Biochemist: A tryptophan beside a cysteine marks this site on a thioredoxin family protein from Microbulbifer.

The target sequence is MSSSDYWEPYSAERLETARSEGRAVLANMTAAWCITCLMNEKAVLSSTEVSDALERLNVVALKGDWTNQDPRISELLAKYGRTSVPLYLLYPADGGDAKILPQILSQDDLLQELENAVDSPLSTGVTQ

The starting 81-residue minibinder is SEREERIVRQILRNFEEQLEYLRERLPDRVFKKVRRVLRRMRREFRRMLESDDVTIESLIAIAKAFVDELLEILEEAEEES

Backbone model:
Amino acid sequence: MSSSDYWEPYSAERLETARSEGRAVLANMTAAWCITCLMNEKAVLSSTEVSDALERLNVVALKGDWTNQDPRISELLAKYGRTSVPLYLLYPADGGDAKILPQILSQDDLLQELENAVDSPLSTGVTQ
Amino acid sequence: SEREERIVRQILRNFEEQLEYLRERLPDRVFKKVRRVLRRMRREFRRMLESDDVTIESLIAIAKAFVDELLEILEEAEEES
């Protein structure tokens, strides 16, 4: 598998299944005509560093294709106050609320966010 | 069609937001190069609206061509700094 093939299709069911398994989820709402999305894909998301981190941290990567403005993707965008792509959501492994990532991605920041998302609240609940 | 025109209008709407985001994150000399390319791209999308020849395939082709040019500018700037 190449470093850029880790995406599964987004669906609410697949998201719910991954979360019930205790896995962090990186959700990528994108479109083939979206310039910012294409730049992020080529500059950050296709890197071996990111694919290695996703595999190592057992993060489920879900891609929502909004090229034809699928209303189920539109609904998710609206939930987070967005009218267009990109939208990057990071769902922590502990089942907490998704974190909205910046529209322009930085590889180093993304790698740090992925690490943070898999920190277990059970192992860190005393440190609050 | 009506859907394709809506997509182009959405692209044009997002354009200024993305320009501002890049302005805050790029050195001035690099941003000026990127801005020139993005303004050319905006003109192409506006022309498509005026000429009634908008298709999803043409939007994708244009986006890919401009993204390649933008990434080349950013890569060259990275190597020079």

Structural biologist: Every structure here, and every gain, loss or lack of change, is computed rather than measured.

Biochemist: With tyrosine in place of Arg3, valine in place of Ile7 and leucine in place of Ile11, how well does the binder bind?

Structural biologist: Less well, by prediction. In helix 1, Tyr3 adds a hydrogen bond to target Thr67's backbone, but Val7 loses target Gln69 and Leu11 loses target Trp33.

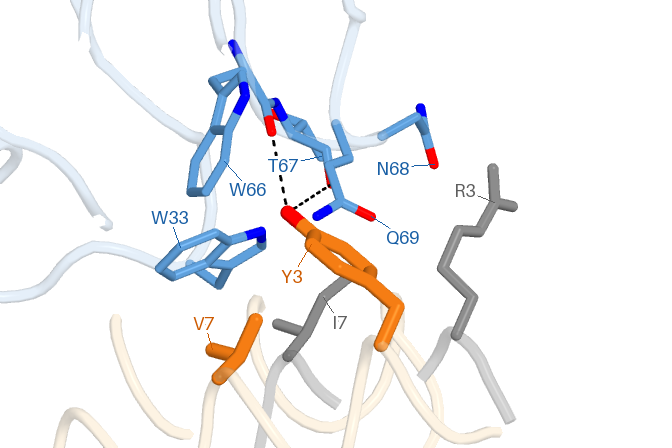
Tyrosine and valine replace Arg3 and Ile7 near target Trp33 and Thr67, with old side chains gray, new ones orange and target residues blue. Only one of the repeated predictions is pictured each time, with dashes for its possible hydrogen bonds; the description keeps to bonds found in a majority of the models.

Biochemist: Is histidine in place of Glu17, with lysine for Leu59 and alanine for Asp68, deleterious?

Structural biologist: It is predicted to be. The pose shifts, and helix 3 loses Asp68's salt bridge to target Lys42, which may contribute.

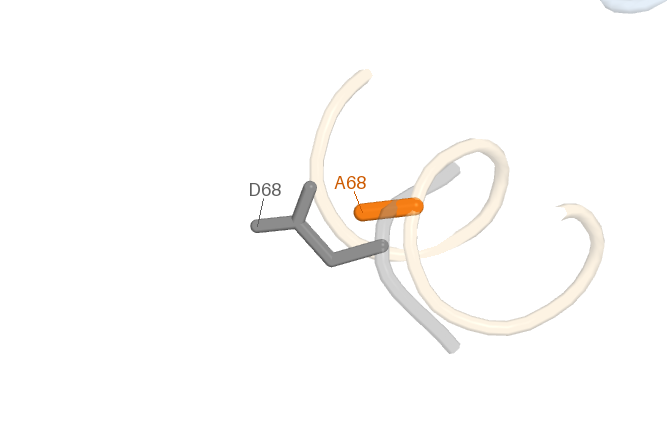
Alanine replaces Asp68, with the old binder overlaid on the new pose.

Biochemist: Suppose helix 3 had asparagine in place of Val67, phenylalanine for Leu71 and glutamine for Leu74?

Structural biologist: Predicted binding weakens greatly, and no reliable pose emerges. All three original residues touch target Met39, whose greasy surface may suit polar replacements poorly.

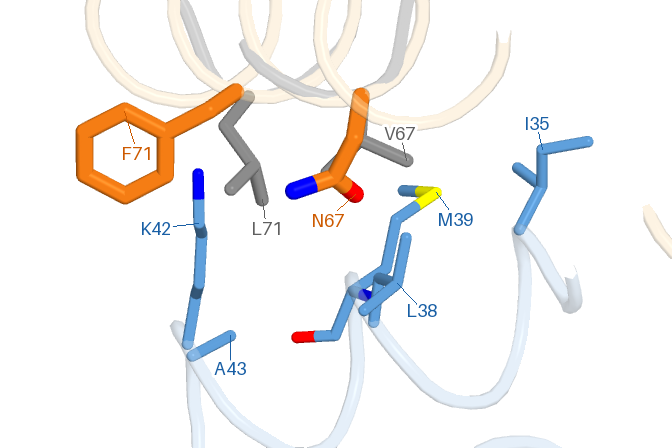
Asparagine and phenylalanine replace Val67 and Leu71, overlaid on the earlier pose near target Met39 and Lys42.

Biochemist: How would you categorise alanine in place of Val67?

Structural biologist: As affinity-enhancing in the model, making this the best design so far. Valine touches target Ile35, Leu38 and Met39, whereas alanine meets target Trp33. The smaller side chain seems to let the binder resettle, bringing its Asn14 and Phe15 against that tryptophan too.

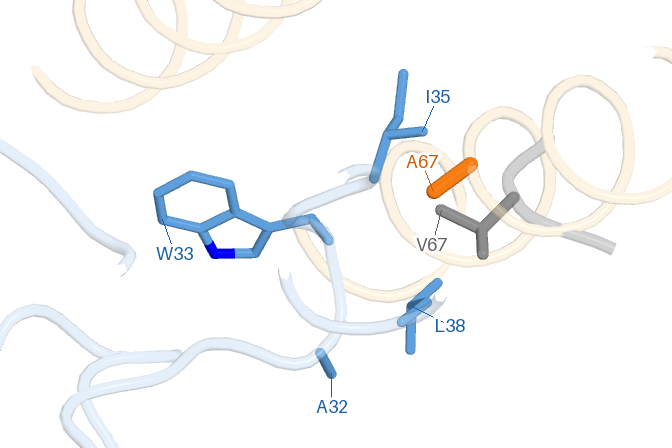
Alanine replaces Val67 near target Trp33 and Ile35, with the old binder overlaid on the new pose.

Biochemist: How does that design bind with threonine in place of Gln18, tryptophan for Arg25 and valine for Ala67?

Structural biologist: Less well, the model suggests. Val67 recovers its old contacts, the binder's Asn14 and Phe15 leave target Trp33, and Thr18 lacks glutamine's hydrogen bond to target Thr36.

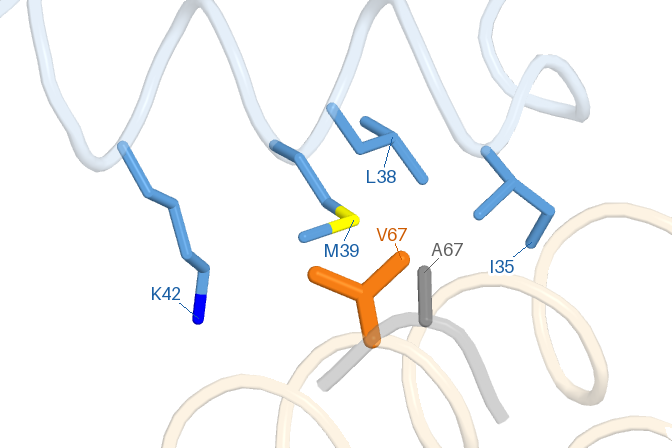
Valine replaces Ala67 near target Leu38 and Met39, with the old binder overlaid on the new pose.

Biochemist: Is serine in place of Gln10, with glutamine for Asn14 and leucine for Phe15, harmful?

Structural biologist: No, it is predicted to be neutral and isn't kept. These helix 1 positions now only graze the target, but new packing, including binder Ile60 against target Ala32 and Trp33, may compensate.

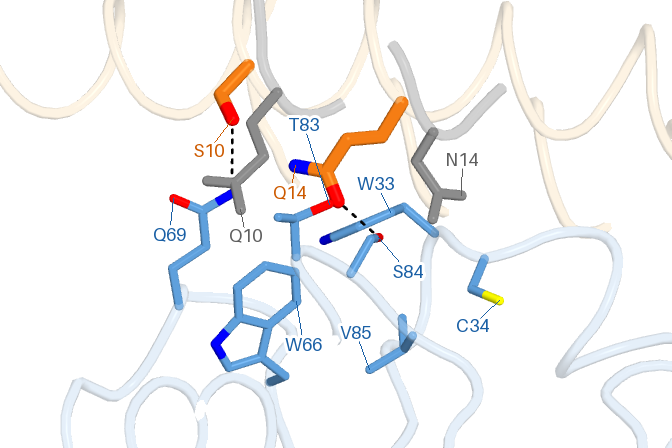
Glutamine and serine replace Asn14 and Gln10 near target Gln69 and Ser84.

Biochemist: What would happen with methionine in place of Tyr21, leucine for Ile56 and tyrosine for Ile60?

Structural biologist: Binding is expected to weaken. Position 21 trades target Ile104 for Gln103, while position 60 still meets target Thr67 and Asn68. The contacts offer no clear cause.

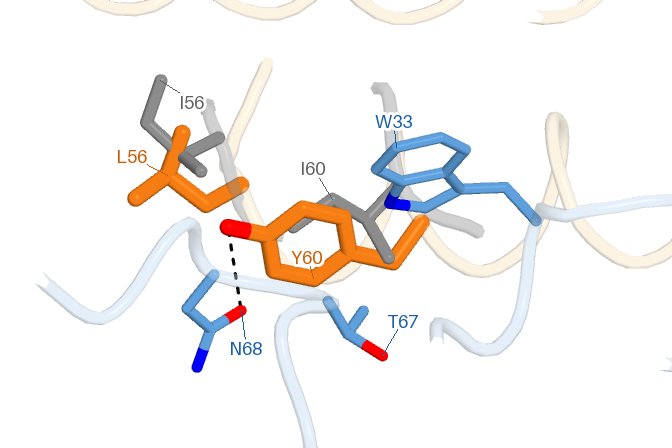
Tyrosine and leucine replace Ile60 and Ile56 near target Thr67 and Asn68.

Biochemist: Which category fits tyrosine in place of Phe15?

Structural biologist: Affinity-reducing, as computed. The ring still lies against target Trp33 and Ile35 and adds a hydrogen bond to Trp33's backbone. Perhaps stripping water from the hydroxyl costs more than that bond returns.

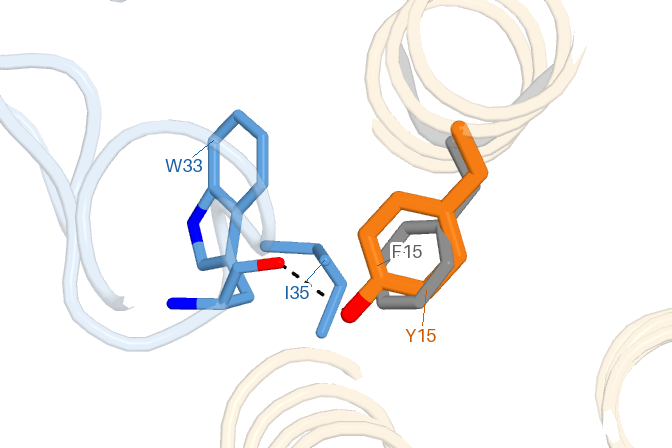
Tyrosine replaces Phe15 beside target Trp33 and Ile35.

Biochemist: How is binding with threonine in place of Asn14, tyrosine for Ile60 and phenylalanine for Ala63?

Structural biologist: Far worse in the prediction, with no dependable pose. The binder's Asn14 and Ala63 both adjoin target Trp33, where branching or bulk may fit badly.

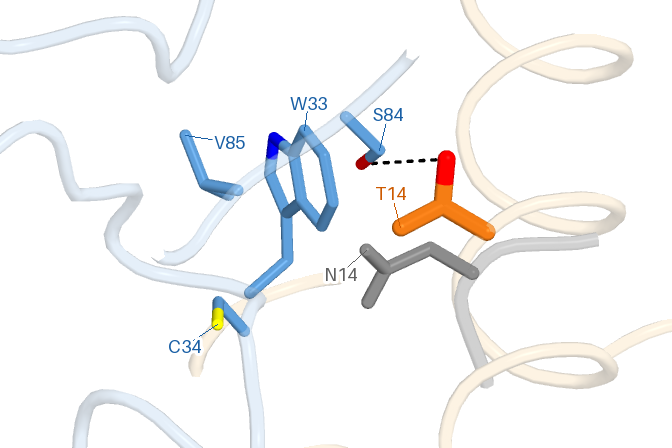
Threonine replaces Asn14 near target Trp33, Ser84 and Val85.

Biochemist: Is glutamine in place of Asn14, with alanine for the binder's Val34, deleterious?

Structural biologist: Severely so, by prediction. Gln14 keeps the hydrogen bond to target Val85's backbone but loses target Trp33 and Ser84. Position 34, in helix 2, has no lasting target contact either way.

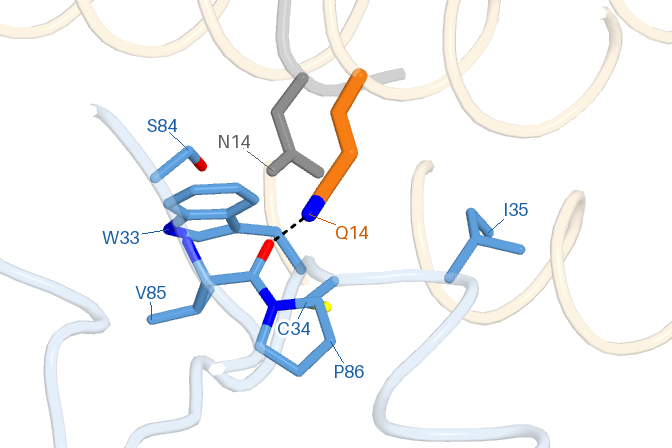
Glutamine replaces Asn14 near target Trp33 and Val85.

Biochemist: Suppose glutamine in place of Asn14 came alone?

Structural biologist: Predicted binding changes little, and the variant isn't kept. The bond to target Val85 survives a shift in pose. That implicates the alanine in the preceding variant, perhaps through poorer packing within the binder.

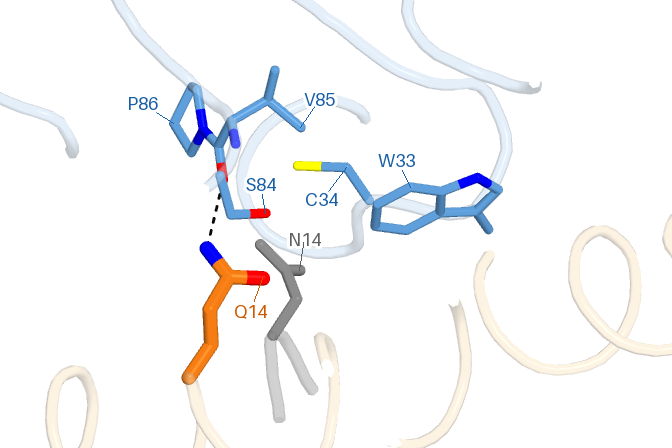
Glutamine replaces Asn14 near target Ser84 and Val85.

Biochemist: How would you class arginine in place of Gln10, valine for Gln18 and phenylalanine for Leu74?

Structural biologist: Strongly affinity-reducing in the model, which finds no convincing pose. The original glutamines hydrogen-bond to target Gln69, Thr83 and Thr36, but no single substitution can be blamed.

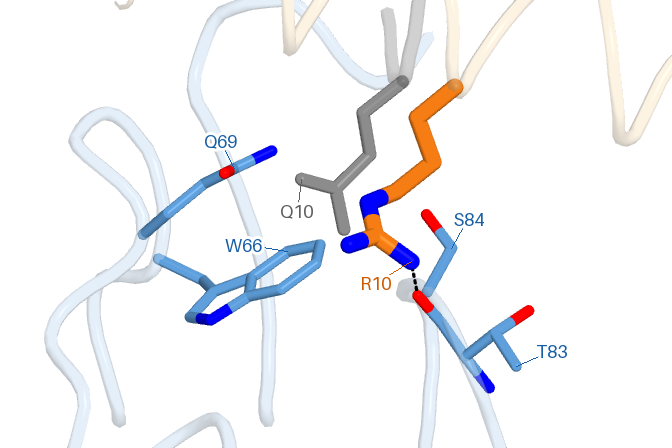
Arginine replaces Gln10 near target Trp66, Gln69 and Thr83.

Biochemist: How well does it bind with histidine in place of Asn14 and alanines for Leu22 and Leu71?

Structural biologist: Much less well, as modelled. His14 preserves asparagine's contacts and adds more, but both alanines give up packing against target Met39, a plausible cost.

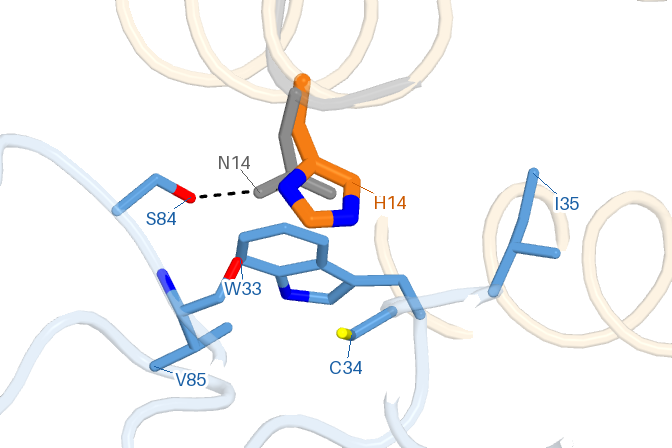
Histidine replaces Asn14 near target Trp33, Cys34 and Val85.

Biochemist: Is glycine in place of Ile11, with phenylalanine for Asn14 and glutamine for Glu75, damaging?

Structural biologist: Yes, the predicted loss is large. The pose shifts and all three positions disengage, losing packing against target Trp33, hydrogen bonds to target Ser84 and Val85, and a salt bridge to target Lys42.

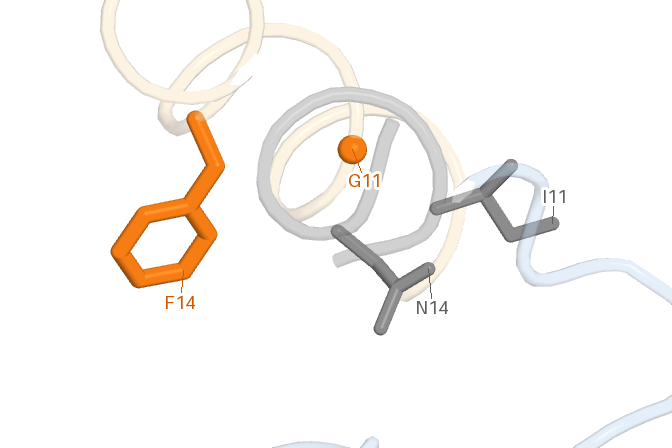
Phenylalanine and glycine replace Asn14 and Ile11, with the old binder overlaid on the new pose.

Biochemist: Suppose it had glutamine in place of Asn14, histidine for Leu19 and serine for Ala63?

Structural biologist: Predicted binding improves, making this the best design so far. In a shifted pose, Gln14 still bonds to target Val85, and His19 leaves target Ile35. Ser63 keeps alanine's packing against target Trp33 and hydrogen-bonds to its backbone. A small hydroxyl may suit that spot, though its effect isn't isolated.

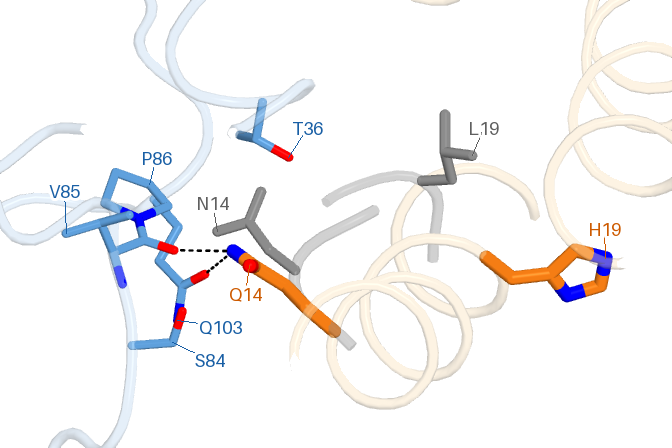
Glutamine and histidine replace Asn14 and Leu19, shown with target Thr36 and Val85 and the old binder overlaid on the new pose.

Biochemist: From there, categorise isoleucines in place of Gln18 and Leu59.

Structural biologist: Affinity-enhancing by prediction, so both carry forward. Position 18 gives up target Gln103 and Ile104, and position 59 still only brushes target Trp33. The binder's Gln10 gains packing against that tryptophan, but the contacts hardly explain the improvement.

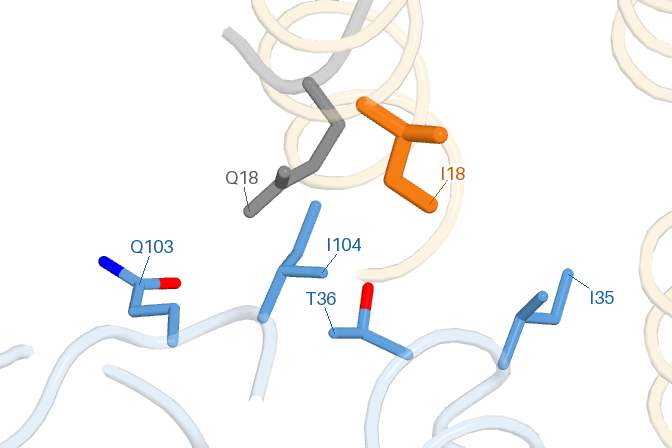
Isoleucine replaces Gln18 near target Ile35, Thr36 and Gln103.

Biochemist: How does it bind with leucine in place of Phe15, phenylalanine for Glu17 and glycine for Met41?

Structural biologist: Better, as computed, and this becomes the best design so far. Leu15 reaches target Ile35 as position 41 lets go of it. Where glutamate only skims target Gln103, Phe17 rests against both it and target Ile104, plausibly burying more nonpolar surface.

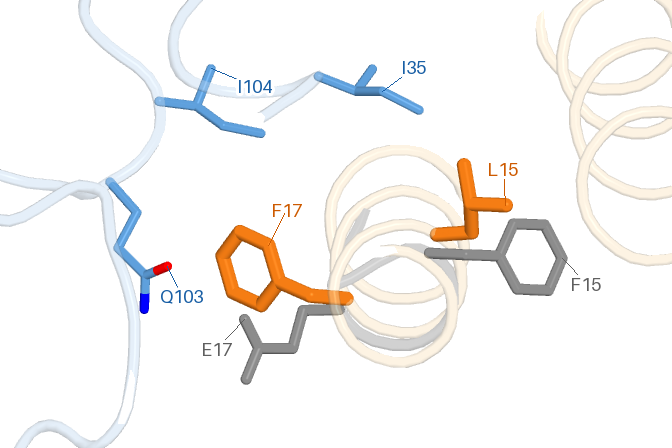
Phenylalanine and leucine replace Glu17 and Phe15 near target Ile35, Gln103 and Ile104.

Biochemist: Is glutamate in place of Arg3, with leucine for Arg13 and methionine for Leu71, deleterious?

Structural biologist: No, it is neutral in the model and isn't retained. Glu3 loses the hydrogen bond to target Asn68, Met71 additionally reaches target Ala43, and position 13 stays off the interface.

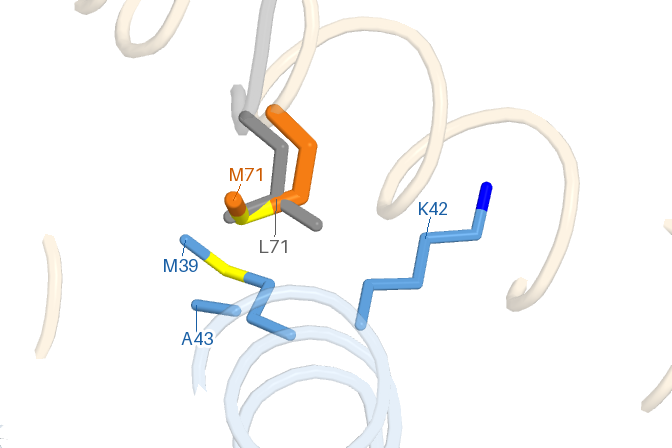
Methionine replaces Leu71 near target Met39, Lys42 and Ala43.

Biochemist: What would leucine in place of Ile18 and lysine in place of Ile59 do?

Structural biologist: Little to predicted binding, so neither is kept. Leu18 settles against target Met39, which isoleucine only grazes, while Lys59 makes no stable contact and the binder's Ile11 loses target Ile35.

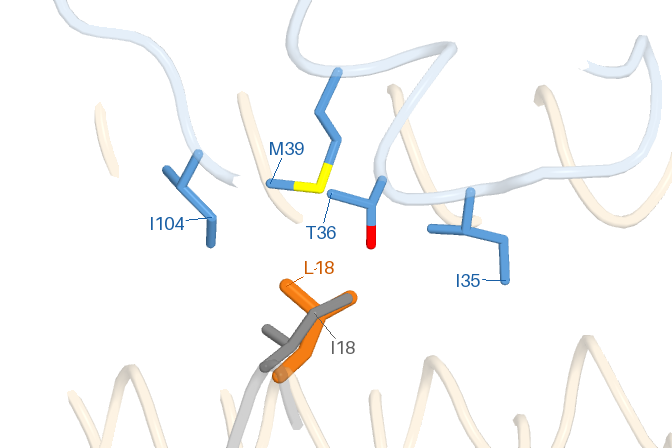
Leucine replaces Ile18 near target Ile35 and Met39.

Biochemist: Which design is best overall?

Structural biologist: The one with Gln14, Leu15, Phe17, Ile18, His19, Gly41, Ile59, Ser63 and Ala67. It is predicted to bind far better than the start, with a confidently modelled interface.

Its sequence is SEREERIVRQILRQLEFIHEYLRERLPDRVFKKVRRVLRRGRREFRRMLESDDVTIESIIAISKAFADELLEILEEAEEES

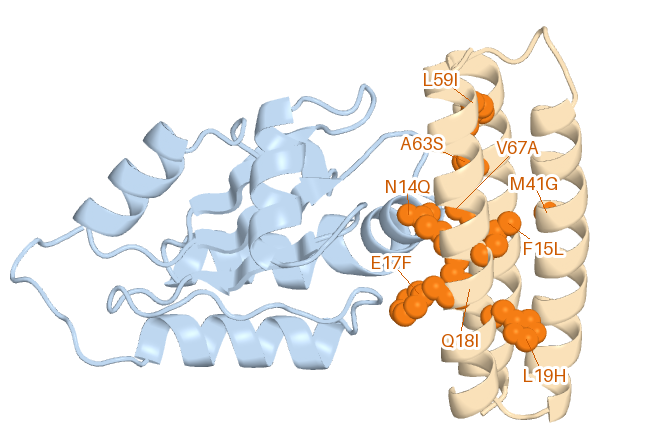
The final complex shows the target in pale blue and the binder in pale orange, with side chains changed from the start as orange spheres.

Biochemist: So what does this target want?

Structural biologist: The predictions favor surrounding target Trp33 with the binder's Ile7, Gln10, Ile11 and Ile60, plus a small hydrogen-bonding residue at 63. They favor an amide at binder position 14 to reach target Val85's backbone, and alanine over valine at 67. Nonpolar patches want matching partners: binder Leu15 and Phe45 on target Ile35, binder Phe17 and Tyr21 on target Ile104, and binder Leu70 and Leu71 on target Met39. The binder's acidic Asp68 pairs with target Lys42.

In the binder, the predictions disfavor tyrosine at 15 and probably alanine at 34. More tentatively, since these substitutions come in groups, they argue against bulk at 63, glycine at 11, and shrinking the leucines facing target Met39 or making that face polar.